# Side-chain substitutions in an antibody Fv against a DUF6471 protein

The target is a DUF6471 domain-containing protein from Betaproteobacteria.

Target sequence: MVAVRRDWNIEARRLLKREMASAGVGYEELSAALLLQGLNLSPKVLANKVNRGTFTLAFFMQCMAILKVGQVRLA

Starting Fv, numbered sequentially along each chain: VH: QVQLVQSGSELKKPGASVKVSCKASEYTFKRHGANWVKQAPGQGFEWMGWITAVKGDTTYAQGFTGRFVFSLDTSVSTAYLQISSLKAEDTATYYCANPTHKGEEYWGQGTTVTVSS VL: DVVMTQTPPSLPVNPGEPASISCRSSQSLLNYLGDTLLHWYLQKPGQSPQLLIYKASNRFSGVPDRFSGSGSGTDFTLKISWVEAEDVGVYFCSQNVQGQLTFGGGTKLEIK

Structure prediction before any mutation:
């Protein structure tokens, strides 16, 4: 029996994408909102950052604030 | 080159309403929101808040949570500031301002609202 | 809230003299991407603000090289190597760390 290895980068990516999809927010809108907060990420650069799943917790929290997400379930 | 073009200056009586527009000249700003900034005569700048194209992503600074409404029409790349129940203290020049992905920040030319009885 | 303290409030200078304006923030203006989100503007009489320096030290396109910005963290300086008559106006710093714009109180530069 082979143990299934979790890829935490994929899990982080899925979590952020889930909250974006739930809010109906794409990369163009999120990029513009982040830019107003001084975080200069073009839509393409933002998409690459989200897809790599290696973003910091600070970045994730800033995205949750923009998306108006007050809590996140990790299950 | 990006330009933010605001609607013309207005003379209003107390109790009236005003709606200031701020139109971006380039497509890259269609999905951007706007910062709104107040400058009373002879005074410095006071940040009023911002709005983005993300639903519900609107922030009002303290002191601007009542009579002030931001809105955005991304189909025409235009942000709006509406001020209701105008008071003499609302006499000011109102600016929209937005950063760019190049690290610059562009300001509209300003809209002066004068409230006098 | 990030409080910006700008000095001096008034700066009379002779033409050709250097000028220096200080801006101090109540907390670091460095974001987690490594950008320092401190900007300098000039508002000439009757005009909208004009960007001079962005991200502490970068001159905006068309700004003369006699303008320079420096500093990091919480302490920032705008320098004019030599003042010309066209430099008259109110200078102010701004910051946009974490989504709130706040501004220095302004420095009125005047020719003596």
């Amino acid at each position: 029996m082979v143990a299934v290895r979790r890829d935490w980068n994929i899990e982080a990516r899925r979590l952020l994408k889930r909250e974006m999809a739930s809010a109906g927010v794409g990369y163009e809108e999120l990029s513009a909102a982040l830019l107003l907060q001084g975080l200069n990420l073009s839509p393409k650069v933002l998409a690459n950052k989200v897809n790599r799943g290696t973003f910091t917790l600070a970045f994730f929290m800033q995205c949750m604030a923009i998306l108006k997400v007050g809590q996140v379930r990790l299950a | 080159q990006v330009q933010l073009v605001q609607s013309g200056s207005e003379l209003k009586k107390p109790g009236a309403s005003v709606k200031v527009s701020c139109k971006a000249s380039e497509y890259t700003f269609k999905r951007h929101g706007a910062n709104w900034v107040k400058q009373a005569p002879g005074q410095g700048f006071e940040w009023m808040g911002w709005i983005t194209a993300v639903k519900g992503d609107t922030t009002y600074a303290q002191g601007f949570t009542g009579r002030f409404v931001f809105s955005l029409d991304t189909s025409v790349s235009t942000a709006y500031l509406q001020i209701s129940s105008l008071k003499a203290e609302d006499t000011a020049t109102y600016y929209c301002a937005n950063p760019t992905h190049k690290g610059e920040e562009y300001w509209g030319q300003g809209t002066t609202v004068t409230v006098s009885s | 809230d990030v409080v910006m303290t700008q000095t001096p409030p008034s700066l009379p200078v002779n033409p050709g003299e250097p000028a220096s304006i200080s801006c101090r923030s109540s907390q670091s203006l460095l974001n987690y991407l490594g950008d320092t989100l401190l900007h300098w503007y000039l508002q000439k009489p009757g005009q909208s603000p004009q960007l001079l320096i962005y991200k502490a030290s970068n001159r905006f396109s068309g700004v003369p090289d006699r303008f320079s910005g420096s500093g990091s963290g919480t302490d920032f300086t705008l320098k004019i190597s030599w003042v010309e008559a066209e430099d008259v106006g109110v200078y102010f710093c701004s910051q946009n760390v974490q989504g709130q714009l706040t501004f220095g109180g302004g420095t009125k530069l005047e020719i003596k």

All structures and binding effects described here are computed, not measured.

## Step 1

Arginine in place of VL Leu37 is evaluated with glutamate in place of VL Gly99. The predicted verdict is a large loss. Leu37 rests against target Gly38, and Gly99 grazes target Leu36 and Gln37. The variant has no reliable pose, perhaps because long, charged side chains suit this uncharged patch poorly. The starting design remains the reference, the design to beat.

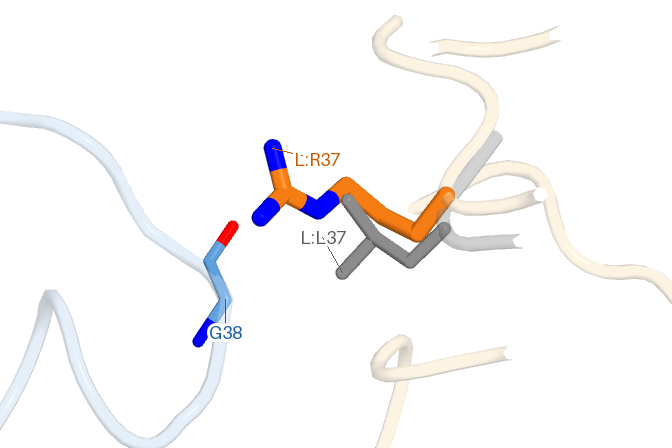
Arginine (orange) in place of VL Leu37 (gray), beside target Gly38 (blue). The close-ups each come from a single predicted structure, whose polar contacts are dashed; some don't hold up in repeat predictions, and the text doesn't count them.

## Step 2

With glycine in place of VH Val54 and lysine in place of VL Leu33, the modelled Fv seems to bind far less strongly than the reference. Val54 packs against target Val25, Glu29 and Ile66, and Leu33 against target Leu39 and Leu41. Disrupting both largely hydrophobic patches may explain why no dependable pose emerges.

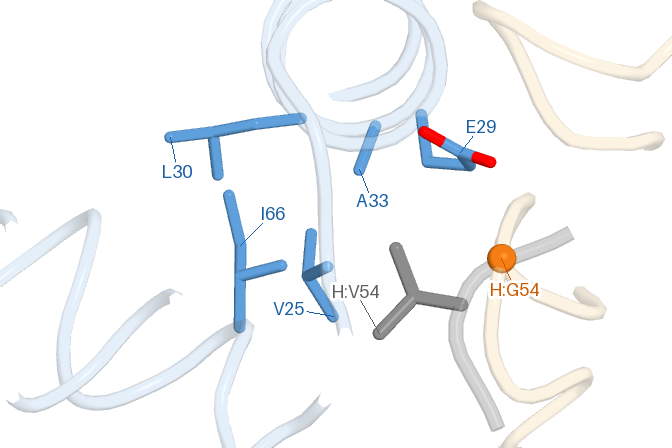
Glycine in place of VH Val54, overlaid on the reference pose near target Val25, Glu29 and Ile66.

## Step 3

Tyrosine in place of VH Gly33, with methionine in place of VH Glu105, is predicted to make the binder superior to the reference. Glycine only brushes target Leu36, whereas tyrosine covers Ala32, Leu35 and Leu36 on the target helix. VH position 105 makes no steady contact either way, and VH His101 loses a hydrogen bond to target Asn40. Burying nonpolar surface under the ring plausibly helps, although neither substitution is tested alone. Both are carried forward.

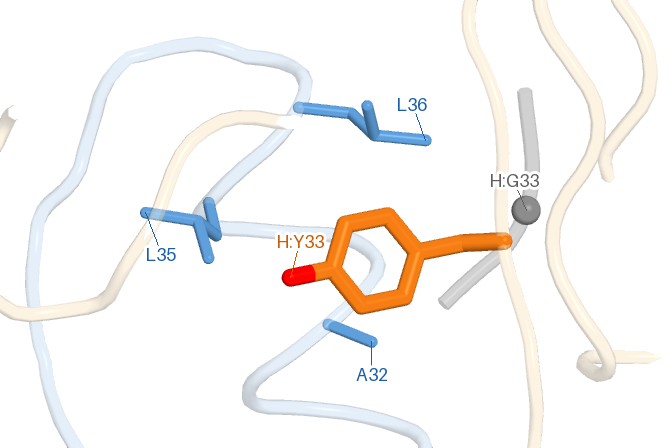
Tyrosine in place of VH Gly33, with target Ala32, Leu35 and Leu36.

## Step 4

The variant with phenylalanine in place of VL Tyr32 and valine in place of VL Leu33 is expected to bind much less strongly. Tyr32 contacts target Leu39, Ala58 and Phe59 and hydrogen-bonds to target Gln62. Phenylalanine, lacking the hydroxyl, keeps only Leu39, while the shorter valine loses hold of target Leu39 and Leu41. This loop appears to need both reach and a precise fit.

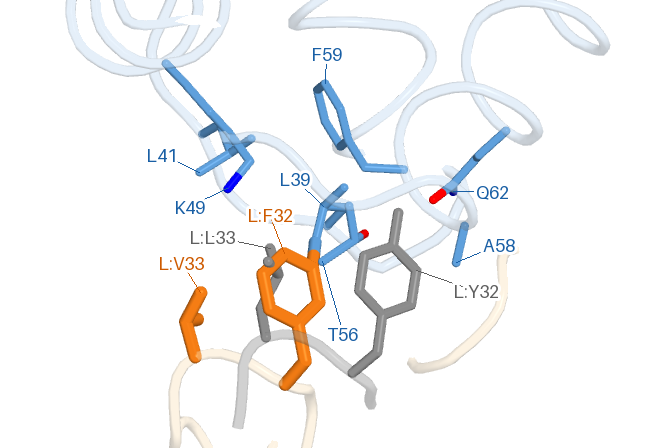
Phenylalanine in place of VL Tyr32 and valine in place of VL Leu33, with target Leu39, Leu41, Phe59 and Gln62.

## Step 5

With glycine in place of VH Tyr33 and leucine in place of VL Val97, the computed grip on the target loosens. Glycine gives up the ring's packing on the target helix, while VL position 97 merely grazes target Gln37 either way. This supports a role for Tyr33 without isolating it.

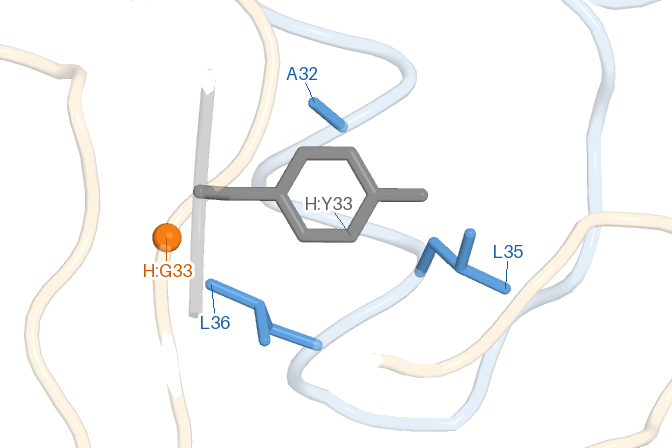
Glycine in place of VH Tyr33, with target Ala32, Leu35 and Leu36.

## Step 6

The variant with asparagine in place of VH Ala53 and threonine in place of VH His101 shows reduced predicted binding. His101 lies against target Ser31, Leu35, Ser42 and Pro43, with a backbone hydrogen bond to target Asn40. Threonine retains only Ser42, a likely cost. VH position 53 stays peripheral, but VH Arg31 loses its salt bridge to target Glu29.

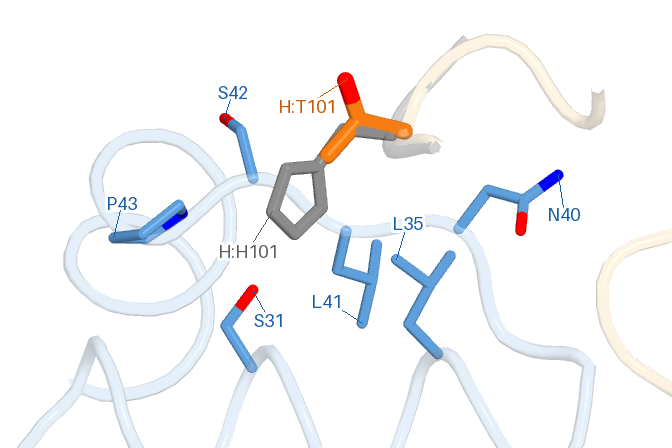
Threonine in place of VH His101, with target Leu35, Asn40 and Ser42.

## Step 7

Threonine in place of VH Arg31 is evaluated with aspartate in place of VL Asn96. The predicted verdict is a loss. Threonine cannot form arginine's salt bridge to target Glu29. Asn96 skims target Leu35, Gln37 and Gly38, and aspartate only the last. VL Tyr32 also loses its hydrogen bond to target Gln62, so either chain could be responsible.

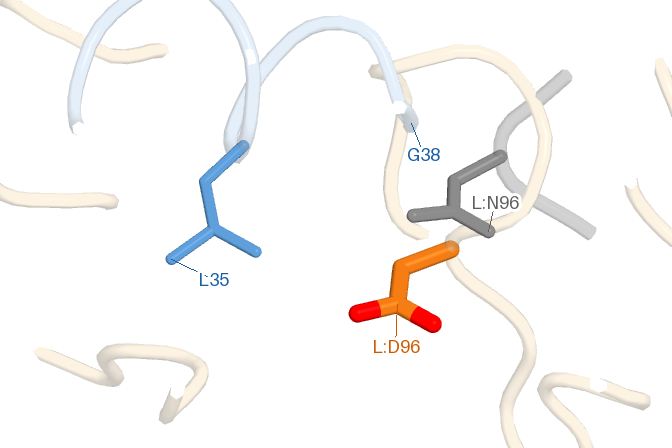
Aspartate in place of VL Asn96, with target Leu35 and Gly38.

## Step 8

With glutamate in place of VH Lys55 and tryptophan in place of VH His101, modelled binding seems far weaker than the reference's. The variant cannot be placed with confidence. Tryptophan may be too bulky for histidine's site by target Leu35 and Ser42, while Lys55's faint contact with target Lys68 explains little.

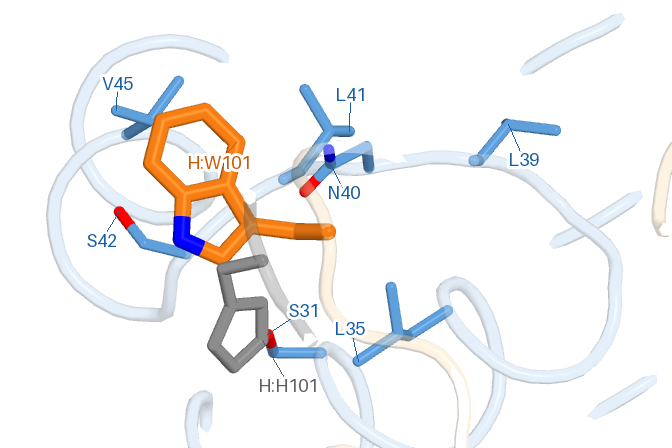
Tryptophan in place of VH His101, overlaid on the reference pose near target Leu35, Asn40 and Ser42.

## Step 9

Leucine in place of VH Trp50, with isoleucine in place of VL Lys55, is predicted to make the binder far inferior to the reference. Tryptophan presses on target Leu36, which leucine scarcely reaches, and VH Thr52 loses that contact too. Isoleucine drops lysine's marginal contact with target Asn40. Uncovering Leu36 is a plausible cause.

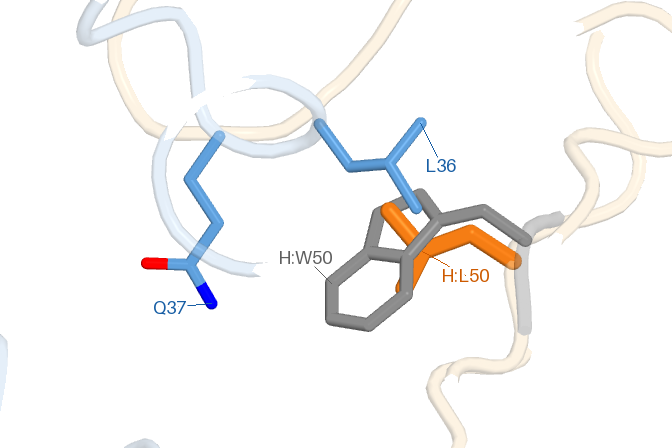
Leucine in place of VH Trp50, with target Leu36 and Gln37.

## Step 10

The variant with aspartate in place of both VH His101 and VL Tyr32 is expected to bind much less strongly. The original rings cover target Leu35 and Leu39, respectively, among other residues. Short carboxylates are costly to bury against such surfaces, which may be why no convincing pose remains.

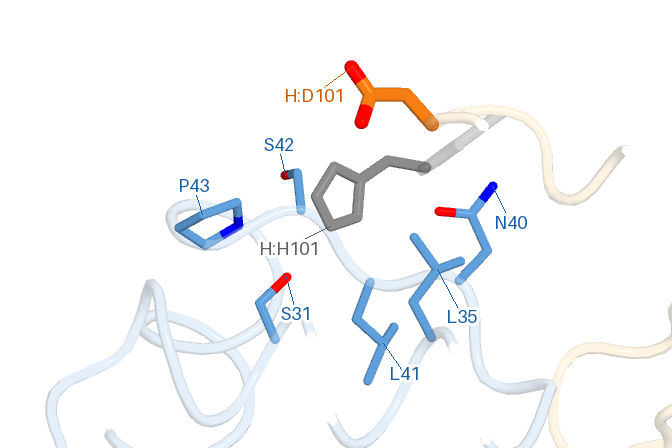
Aspartate in place of VH His101, with target Leu35, Asn40 and Ser42.

## Step 11

With arginine in place of VH Lys30 and isoleucine in place of VL Asn96, the computed grip loosens. VH position 30 still only brushes target Glu28, and isoleucine firms up a light contact with target Gln37. However, VH Arg31 loses its salt bridge to target Glu29 and VH His101 leaves target Pro43, losses that may outweigh the new packing.

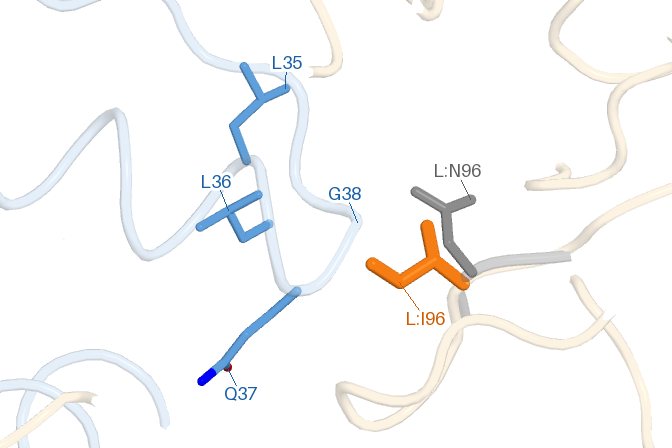
Isoleucine in place of VL Asn96, with target Leu35 through Gly38.

## Step 12

The variant with serine in place of VH Lys55 and methionine in place of VL Gly99 shows greatly reduced predicted binding. Both original residues touch the target only lightly, yet the pose becomes uncertain. As in step 1, a long side chain at VL position 99 may find no room beside target Leu36 and Gln37.

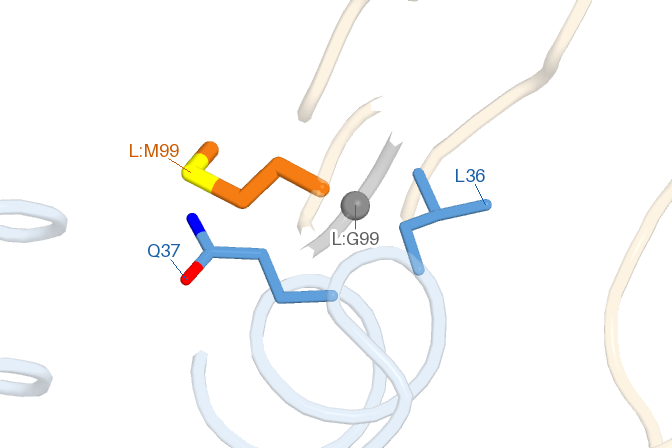
Methionine in place of VL Gly99, overlaid on the reference pose near target Leu36 and Gln37.

## Step 13

Asparagine in place of VH Trp50 is evaluated with proline in place of VH His101. The predicted verdict is a gain, and both enter the reference. Asparagine keeps the packing on target Leu36 that leucine lost. Proline gives up target Ser31, Pro43 and the hydrogen bond to Asn40, but holds Ser42 and, unlike threonine, Leu35. These contacts do not explain the gain, though proline may stiffen its loop in a useful shape.

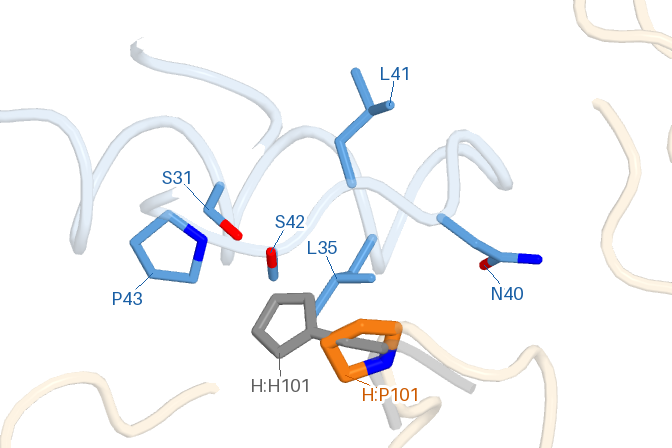
Proline in place of VH His101, with target Leu35, Asn40 and Ser42.

## Step 14

With leucine in place of VH Tyr27 and isoleucine in place of VH Gly103, the modelled Fv seems to bind far less strongly than the reference. Neither new residue steadily contacts the target; previously, Gly103 just grazed target Asn40. VH Pro101 trades target Ser42 for a backbone hydrogen bond to Asn40. Direct contacts explain little, so altered loop shape is a possibility.

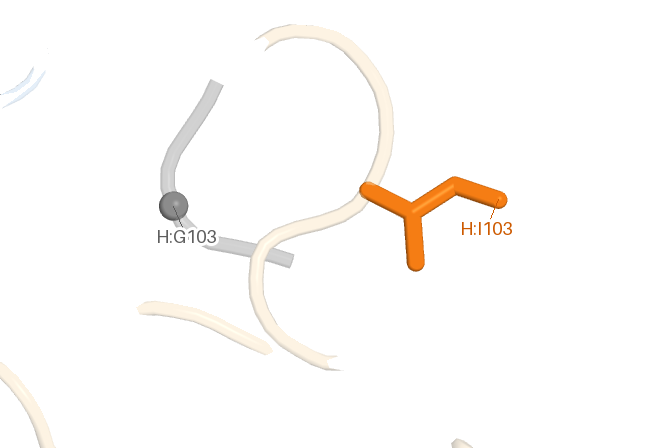
Isoleucine in place of VH Gly103, with the reference overlaid on the new pose and no target residue near enough to draw.

## Step 15

Leucine in place of VH Pro99, with arginine in place of VH Pro101, is predicted to make the binder far inferior. Leucine preserves contact with target Leu35 and Leu36. Arginine exchanges packing on target Leu35 and Ser42 for hydrogen bonds to Ser31 and Asn40, while VL Leu33 loses target Leu41. The new bonds apparently cannot repay the lost packing and proline rigidity.

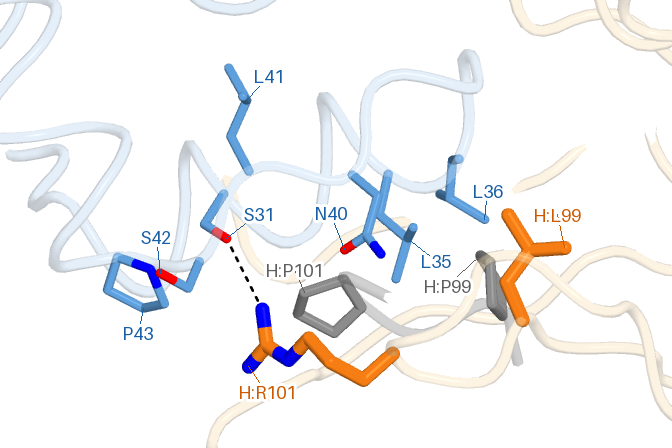
Leucine in place of VH Pro99 and arginine in place of VH Pro101, with target Ser31, Leu35, Leu36 and Asn40.

## Step 16

The variant with isoleucine in place of VH Arg31 and aspartate in place of VL Tyr32 is expected to bind much less strongly. Neither Arg31 in this reference nor its replacement has a steady contact. Aspartate hardly reaches target Leu39 and abandons Ala58, Phe59 and Gln62, and VH Pro101 also loses its packing. Removing tyrosine is the likelier cause.

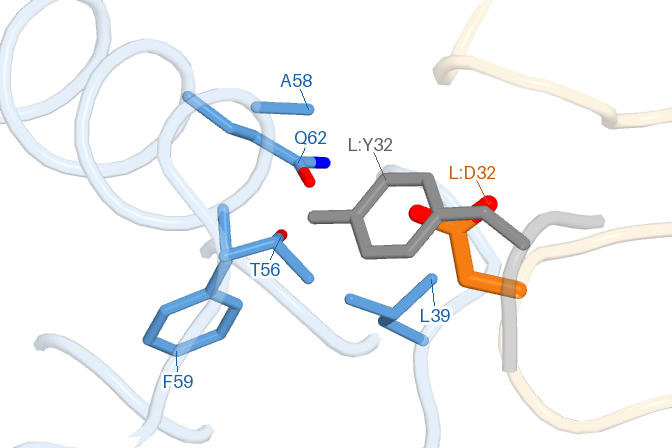
Aspartate in place of VL Tyr32, with target Leu39, Ala58, Phe59 and Gln62.

## Step 17

With alanine in place of VH Thr52 and asparagine in place of VH Asp57, the computed grip tightens, and both are retained. Alanine keeps target Ala33 but releases Leu36. Asparagine gives up a salt bridge to target Lys68, instead lying against target Ile66 and hydrogen-bonding to its backbone. An amide can donate this bond, unlike a carboxylate, and is cheaper to bury, which may account for the pair's gain.

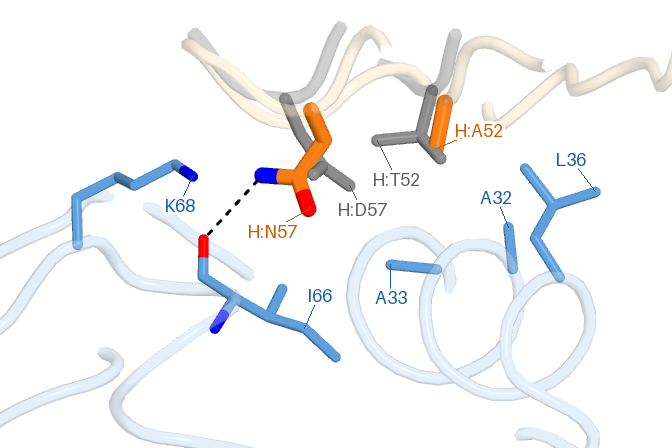
Alanine in place of VH Thr52 and asparagine in place of VH Asp57, with target Ala33, Leu36, Ile66 and Lys68.

## Step 18

The variant with aspartate in place of both VH Arg31 and VL Asn31 shows greatly reduced predicted binding. In the reference, Arg31 forms a salt bridge with target Glu28, and Asn31 hydrogen-bonds to the backbone of target Gly38. Charge repulsion at the first site and a lost donor at the second could explain why no trustworthy pose is found.

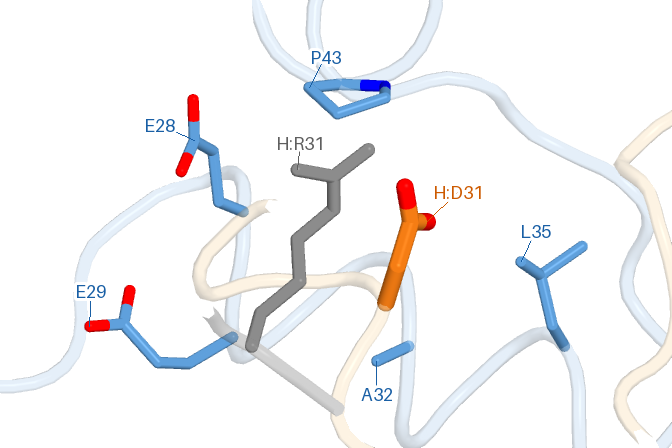
Aspartate in place of VH Arg31, overlaid on the reference pose near target Glu28 and Glu29.

## The final design

The best design is that of step 17, carrying the new VH residues Tyr33, Asn50, Ala52, Asn57, Pro101 and Met105, with VL unchanged. It is predicted to bind far better than the starting Fv, through a confidently modelled interface.

Final sequence: VH: QVQLVQSGSELKKPGASVKVSCKASEYTFKRHYANWVKQAPGQGFEWMGNIAAVKGNTTYAQGFTGRFVFSLDTSVSTAYLQISSLKAEDTATYYCANPTPKGEMYWGQGTTVTVSS VL: DVVMTQTPPSLPVNPGEPASISCRSSQSLLNYLGDTLLHWYLQKPGQSPQLLIYKASNRFSGVPDRFSGSGSGTDFTLKISWVEAEDVGVYFCSQNVQGQLTFGGGTKLEIK

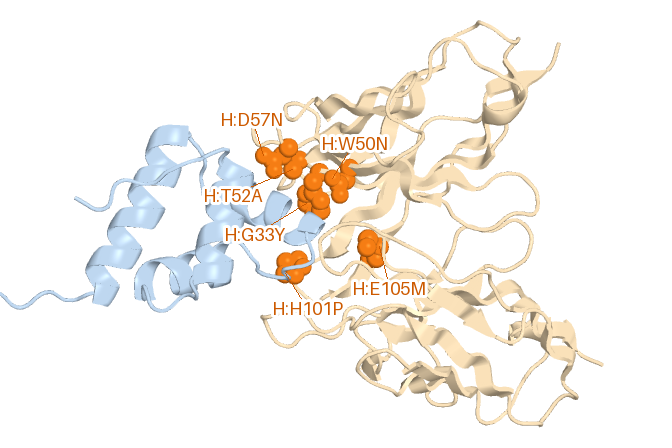
The final complex, with the target pale blue, the binder pale orange and the substituted side chains as orange spheres.

## What this target wants

Because substitutions come in pairs, individual preferences are inferences. The predictions favor covering target Ala32, Ala33, Leu35 and Leu36 with an aromatic ring at VH 33 and compact residues at VH 50, 52, 99 and 101, the last two as prolines. Near target Ile66, they favor hydrophobic VH Val54 and a neutral hydrogen-bond donor at VH 57. Positive charge at VH 31 complements target Glu28 and Glu29, although its salt bridges vary between models.

In VL, the predictions favor keeping the Asn31 amide and nonpolar Leu37 at target Gly38, Leu33 against target Leu39 and Leu41, and Tyr32 with its ring on target Phe59 and its hydrogen bond to Gln62. They disfavor charges at these VL positions, acid at VH 31, large replacements for VL Gly99 or VH Gly103, and residues at VH 101 that give up target Leu35.